Researcher: The target is a flavodoxin family protein from Eubacteriaceae, with this sequence: MTKSRNIVVIAASLRRGNSERLGDAFIEGARAAGHHVEKISLQTKKIRYCTGCEACAVTGLCVFSDDAPDIAEKIMNADAVVFALPVYFGSIPGQLKTLFDRMTPYFRKPYRFRKVVVLACADQDRRDMFTGVKQSVESWLYAFSKAKLTDTLFVGGVNHAGDIEGHPALKQAEALGKNLYSIQP

The starting design is a 67-residue minibinder: GQYLLQDYSGLTDEEVRARFRNYFYRGRYRLRYHIRHAEDERDRRLLQAALDMLYEERVEFRRRMAR

Folding the sequences together gives this model.
């Protein structure tokens, strides 16, 4: 049995639906492997836009005392970070991008995570629906270059809540969570 | 405070001074702009604290470069 890990799962949808269900399946697998998993739903969080004031370049901290600093600290201290998200206009949801922008104070701070996973759902069943998602996450990882986007699970053709039920991707997400730190499948 | 932690090895004193002046005047301009436009008193106080720290960095920078 591998070492127990601390995994943070960000549910980045603004409504409950297919991507959160996919994230929950991942969580079931990761917990079955003995990992500690914290799920953070952005739906219930207050995350203000970065204003570009650059106060954090002077102080090391953002001036805003909303939910973003706590989430950022949990990400920095996790062993792995998972984003469960719907595709909005070919990319990540705006609230997740806002969280990324608010991580500016952490640019040069120590962090533990090395694995990043994306679990994404789109209404169209096309491969190119996910290119912008992958690019957005990888661009954010330029600031965290010791970490990699190690795994992706992209599910097209799901739109309404519940559409993913019975979909083979649920078992794939569970297996991914269970095997995230496994050397062999 | 984090500007003074950067590695300036290989730069002349004049190059270091020029980079600090750019950092300082850019920081002062941005912080003063956001202080003037802050609608939340808590935000304004935290922005002012950052501006105060920026001035403290200039004092320390001048002290280091004067020797």
């Amino acid at each position: 049995m591998t070492k127990s890990r601390n995994i943070v799962v960000i549910a980045a949808s603004l409504r409950r639906g297919n991507s959160e269900r996919l994230g929950d399946a991942f969580i079931e697998g990761a917990r079955a492997a003995g990992h500690h998993v914290e799920k953070i739903s952005l739906q219930t969080k207050k995350i203000r836009y970065c204003t570009g004031c650059e106060a954090c370049a002077v102080t090391g901290l953002c001036v805003f005392s909303d939910d973003a600093p706590d989430i950022a600290e949990k990400i920095m201290n996790a062993d792995a970070v998972v984003f469960a998200l719907p595709v909005y206009f070919g990319s990540i949801p705006g609230q997740l991008k806002t969280l990324f922008d608010r991580m500016t104070p952490y640019f040069r701070k120590p962090y533990r995570f090395r694995k990043v996973v994306v679990l994404a759902c789109a209404d169209q069943d096309r491969r190119d629906m996910f290119t912008g998602v992958k690019q957005s996450v990888e661009s954010w990882l330029y600031a965290f270059s010791k970490a990699k986007l190690t795994d992706t699970l992209f599910v097209g053709g799901v739109n309404h809540a519940g559409d993913i039920e019975g979909h083979p991707a649920l078992k794939q997400a569970e297996a991914l969570g269970k095997n995230l730190y496994s050397i062999q499948p | 405070g984090q500007y003074l932690l950067q590695d300036y090895s290989g730069l002349t004193d004049e190059e270091v001074r020029a980079r600090f002046r750019n950092y300082f005047y850019r920081g002062r301009y941005r912080l003063r702009y956001h202080i003037r436009h802050a609608e939340d008193e808590r935000d304004r106080r935290l922005l002012q604290a950052a501006l105060d720290m920026l001035y403290e960095e200039r004092v320390e920078f001048r002290r280091r470069m004067a020797r």

How does it sit?

Modeller: Two binder helices lie against a short target helix, Ala55 to Thr59, and its flanking loops. The first covers the target's Thr51, Cys53, Glu54 and Ala55, while the second extends from its Arg48, Val63 and Phe64 to Val58. All structures and binding effects here are predictions; none of these binders has been made or tested.

Researcher: Take the best design so far as the template for each round. What does Leu47→Ala do in the binder's second helix?

Modeller: Computed binding goes down sharply. Leu47 rests against the target's Cys53 and Val63, and with alanine no reliable binding arrangement emerges. A methyl group is probably too short to fill this hydrophobic space.

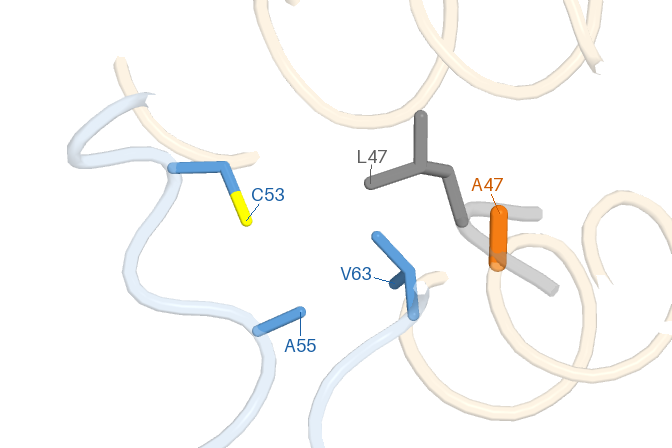
Leu47→Ala, with the old side chain gray, the new one orange, and target residues Cys53, Ala55 and Val63 blue. Dashes in these pictures mark polar contacts in a single prediction; some don't hold up in repeat predictions, and the text doesn't count them.

Researcher: And Leu31→Glu, in the first helix?

Modeller: Predicted affinity is far lower. Leu31 covers the target's Ala55, whereas the glutamate variant cannot be placed with confidence. The likely cost is burying a charge against a methyl group that cannot replace its surrounding water.

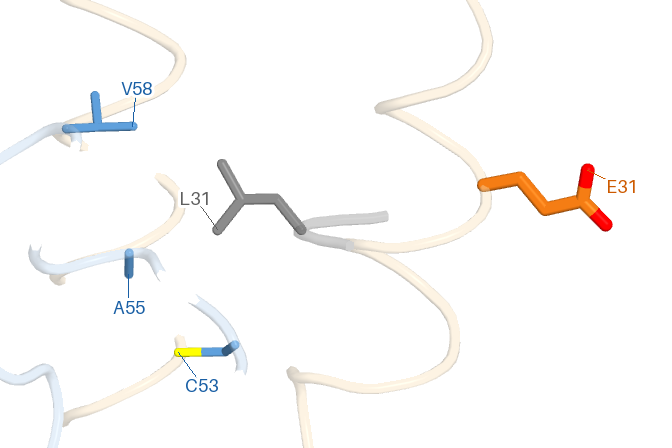
Leu31→Glu, overlaid on the template's pose, with target Cys53, Ala55 and Val58.

Researcher: What about Gly1→Ala, at the binder's amino terminus?

Modeller: Computed binding is about the same. Both residues make a backbone-to-backbone hydrogen bond with the target's Val58, which needs no particular side chain. The template keeps glycine.

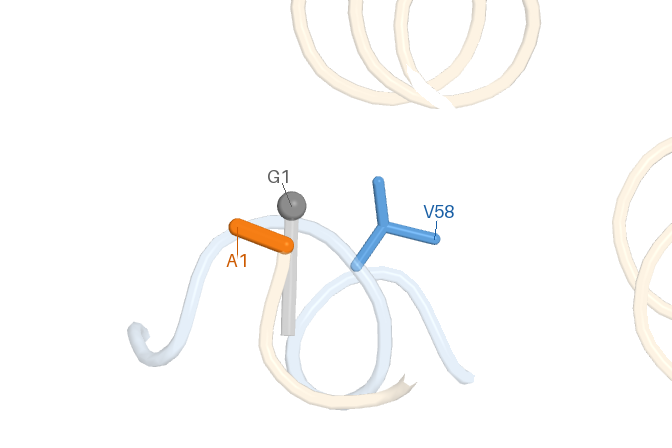
Gly1→Ala beside target Val58.

Researcher: How does Leu46→Phe fare in the second helix?

Modeller: It is predicted to strengthen binding. Leucine touches only the target's Val63, but phenylalanine also reaches Thr59, Leu61 and Cys62. The broad ring seems to span the surface where the target's helix runs into a loop. The binder's Asp43 also gains contact with target Val63, and Phe46 enters the template.

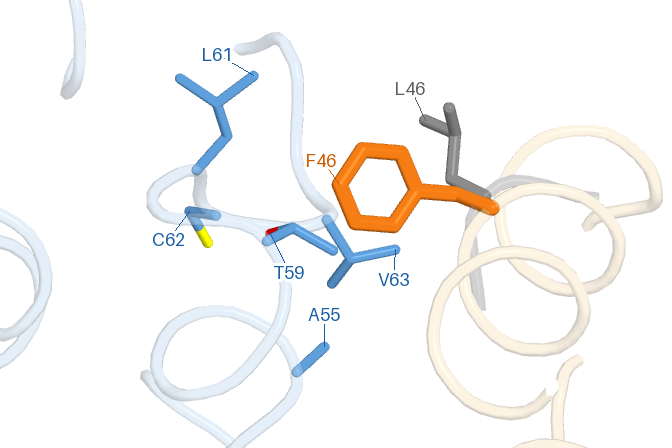
Leu46→Phe with target Ala55, Thr59, Leu61, Cys62 and Val63.

Researcher: What follows from Gln2→Asn, in the binder's opening loop?

Modeller: Predicted affinity hardly moves. Glutamine lies against the target's Gly60, and the shorter asparagine meets Ala57 instead, apparently an even trade. Gln2 stays.

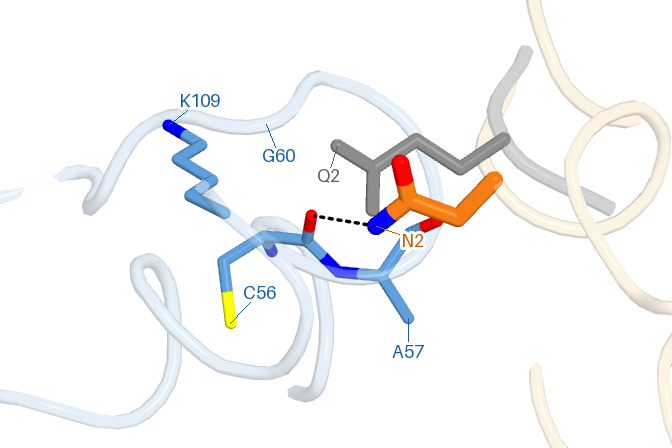
Gln2→Asn near target Cys56, Ala57, Gly60 and Lys109.

Researcher: And Gly27→Val, in the first helix?

Modeller: Computed binding goes up. Glycine has no lasting contact with the target, while valine leans on its Glu54, and the binder's Phe46 now reaches target Ala55 too. Valine may fill a gap, and replacing a flexible glycine may steady the helix. Val27 is carried forward.

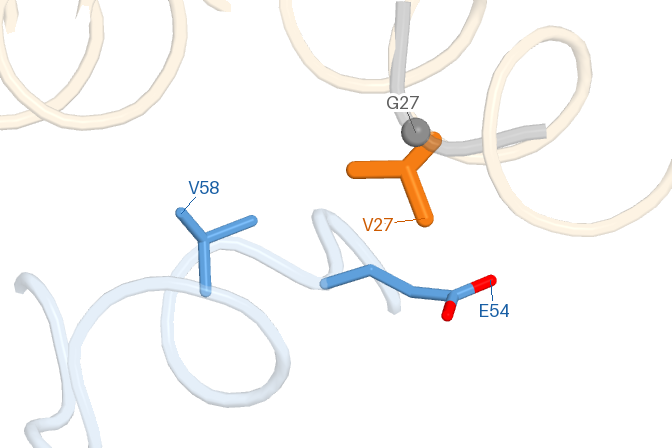
Gly27→Val beside target Glu54 and Val58.

Researcher: Further along that helix, what does His34→Gln do?

Modeller: It is predicted to weaken binding greatly. Histidine lies against the target's Thr51 and Cys53, and glutamine retains only Cys53. The binder's Phe46 also loses target Ala55. A flat ring probably fits this loop better than a flexible amide does.

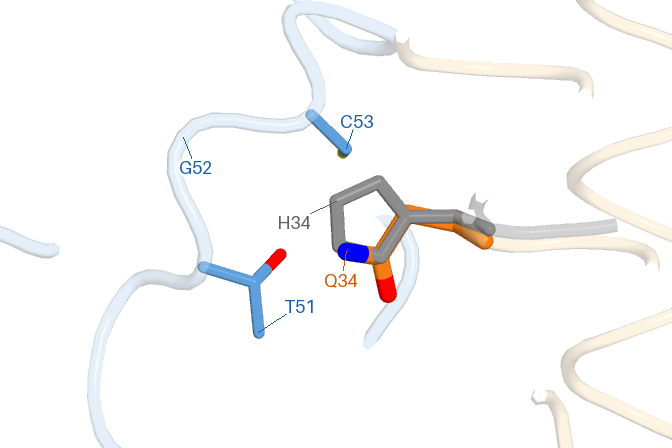
His34→Gln with target Thr51, Gly52 and Cys53.

Researcher: What happens with Val27→Glu?

Modeller: Computed binding goes down steeply. Like valine, glutamate touches the target's Glu54, but it brings two negative charges together, so repulsion is a likely cause. The binder also loses the hydrogen bond from its Arg42 to target Ser65, and Phe46's contact with target Ala55.

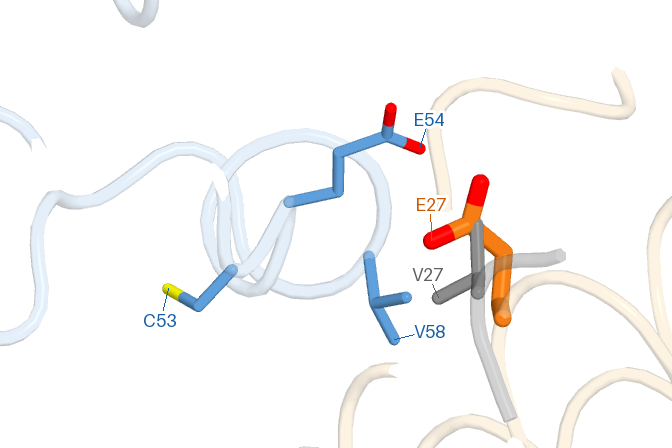
Val27→Glu near target Cys53, Glu54 and Val58.

Researcher: And with Phe46→Ile?

Modeller: Predicted affinity is lower. Of the target patch under the ring, isoleucine reaches only Val63, and the binder's Asp43 loses its contact with that same residue. Leucine had similarly limited reach, which suggests that this position rewards breadth as well as hydrophobicity.

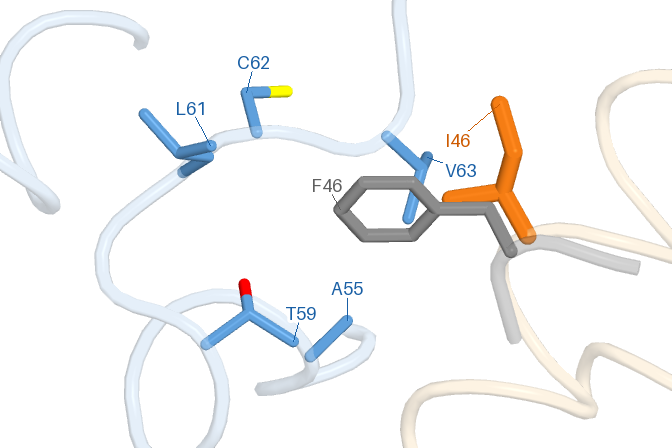
Phe46→Ile with target Ala55, Thr59, Leu61, Cys62 and Val63.

Researcher: What about Leu54→Phe, later in the second helix?

Modeller: This change is predicted to weaken binding. Either side chain meets the target's Val58, so the ring finds no new partner, and the binder's Phe46 loses target Ala55. The extra bulk may nudge the helix out of place.

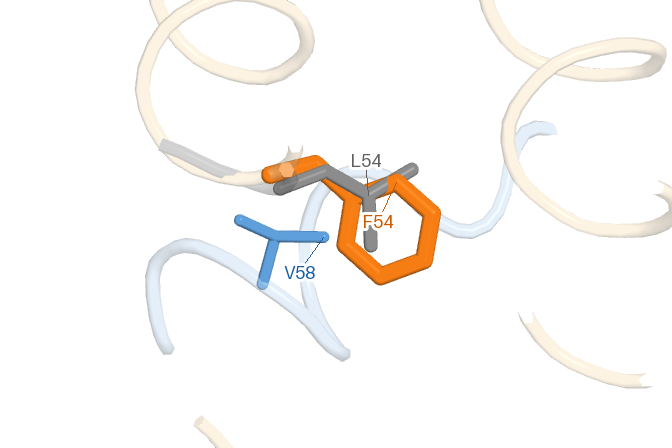
Leu54→Phe beside target Val58.

Researcher: How does Asp43→Glu fare, early in that helix?

Modeller: Predicted affinity is higher. Both acids form a salt bridge with the target's Arg48 and touch its Val63 and Phe64. Next door, the binder's Arg42 trades its hydrogen bond with target Ser65 for one with the backbone of Val63. The longer acid may allow a more comfortable geometry, though the contacts do not settle the cause. Glu43 joins the template.

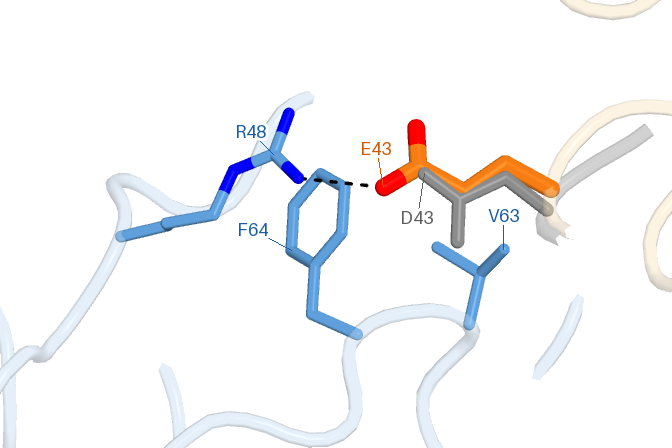
Asp43→Glu with target Arg48, Val63 and Phe64.

Researcher: And Ala50→Leu, in the same helix?

Modeller: Computed binding goes down a long way. Ala50 sits directly against the target's Ala55, and with leucine the complex has no dependable predicted arrangement. There is probably too little room for the larger side chain.

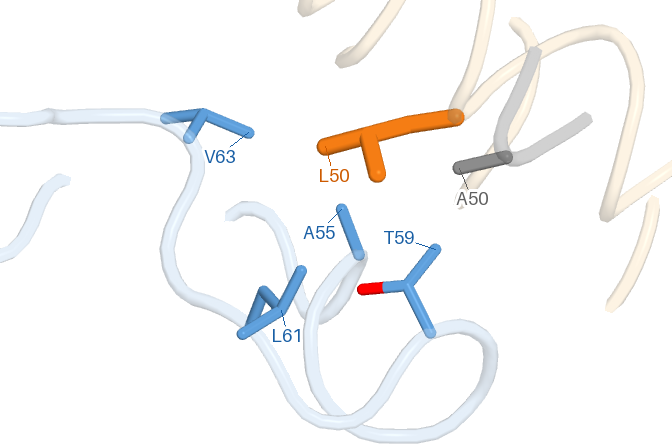
Ala50→Leu with target Ala55, Thr59, Leu61 and Val63.

Researcher: What does Ala38→Thr do, in the loop between the binder's helices?

Modeller: It leaves predicted affinity essentially unchanged. Neither residue makes sustained contact with the target, and the template retains alanine.

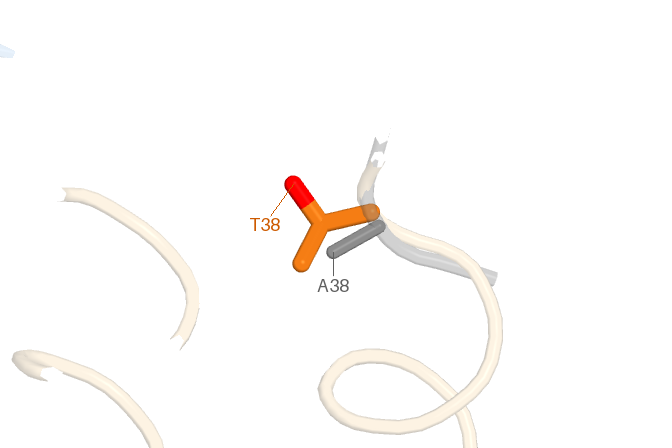
Ala38→Thr, with no target residue close enough to show.

Researcher: Back in the first helix, what about Val27→Lys?

Modeller: Predicted affinity is much lower. Lysine keeps valine's contact with the target's Glu54, adds a salt bridge to it and reaches Ala57, so the contacts do not explain the loss. Since glutamate also fares badly, the site may prefer a compact nonpolar group to a long chain of either charge.

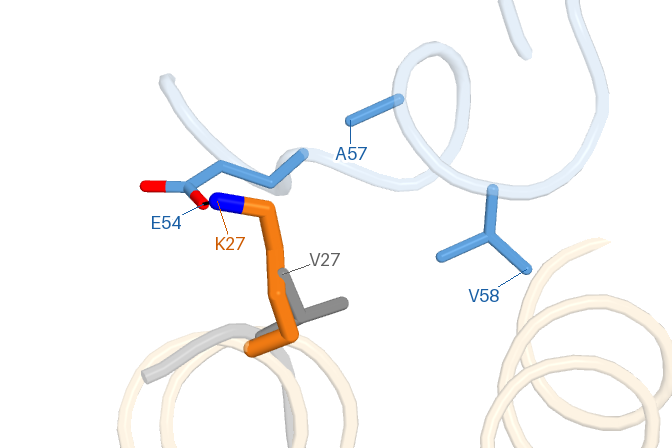
Val27→Lys near target Glu54, Ala57 and Val58.

Researcher: And Arg67→Gln, at the binder's carboxyl terminus?

Modeller: Computed binding holds roughly level. Neither side chain engages the target steadily, so the charge seems to matter little here. Arg67 stays.

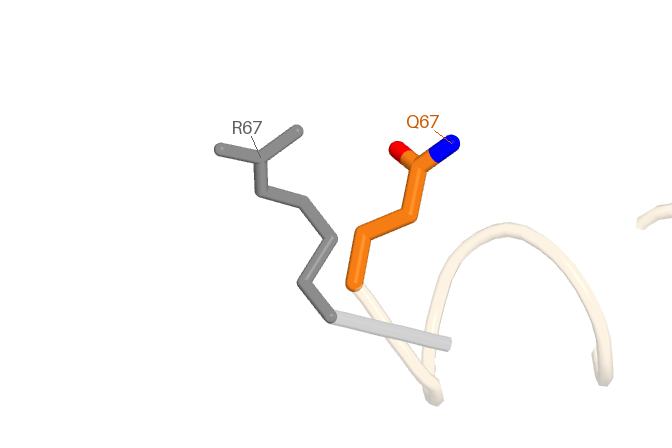
Arg67→Gln, with no target residue near enough to draw.

Researcher: What comes of Arg30→His, in the first helix?

Modeller: Predicted affinity is much the same. Arg30 forms a salt bridge with target Glu54 in the starting design, but in this template it simply rests against Cys53 and Glu54, as histidine does. The binder's His34 no longer lies against target Thr51, at no evident cost, so that contact alone may not explain the His34→Gln result. The template keeps Arg30.

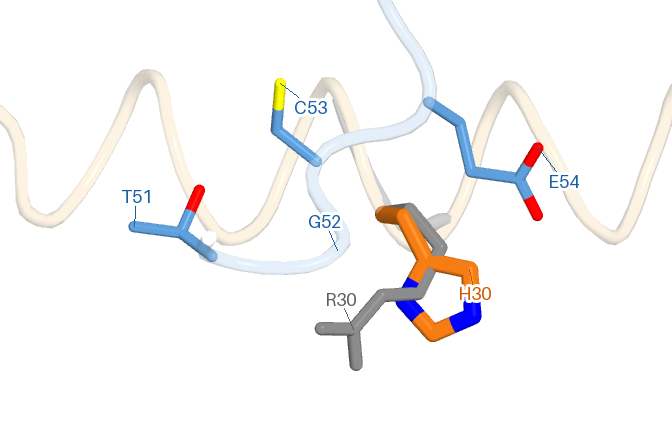
Arg30→His with target Thr51, Gly52, Cys53 and Glu54.

Researcher: Which design ranks best overall?

Modeller: The one combining Leu46→Phe, Gly27→Val and Asp43→Glu. Its predicted affinity is far higher than the starting design's, and its interface is modelled with confidence. Its sequence is: GQYLLQDYSGLTDEEVRARFRNYFYRVRYRLRYHIRHAEDERERRFLQAALDMLYEERVEFRRRMAR

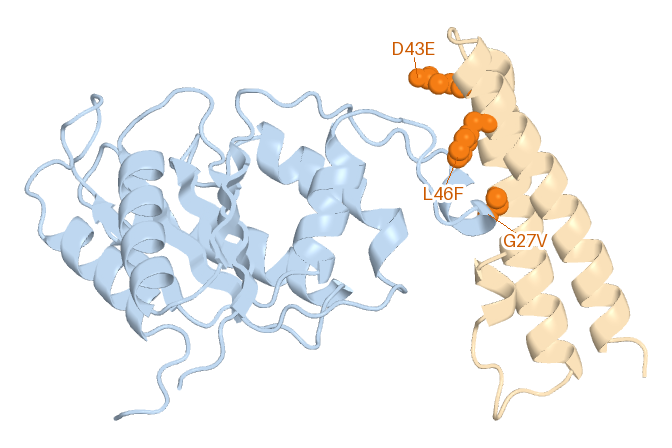
The final complex, with the target pale blue, the binder pale orange, and binder side chains Val27, Glu43 and Phe46 as orange spheres.

Researcher: So what does this target want from a binder?

Modeller: The predictions favor a closely fitted nonpolar core over the target's Cys53, Ala55, Val58 and Val63. On the binder, that means leucines at 31, 47 and 54, a small alanine at 50 and a broad aromatic ring at 46. Around that core they favor compact Val27 against target Glu54, the His34 ring against target Thr51 and Cys53, and Glu43 paired with target Arg48. The binder's Arg26 also pairs with target Glu54, though no round probes its contribution.

The changes at binder positions 1, 2, 30, 38 and 67 make little computed difference. The predictions argue against either charge at 27, an acid at 31, glutamine at 34, smaller side chains at 46 or 47, and extra bulk at 50 or 54.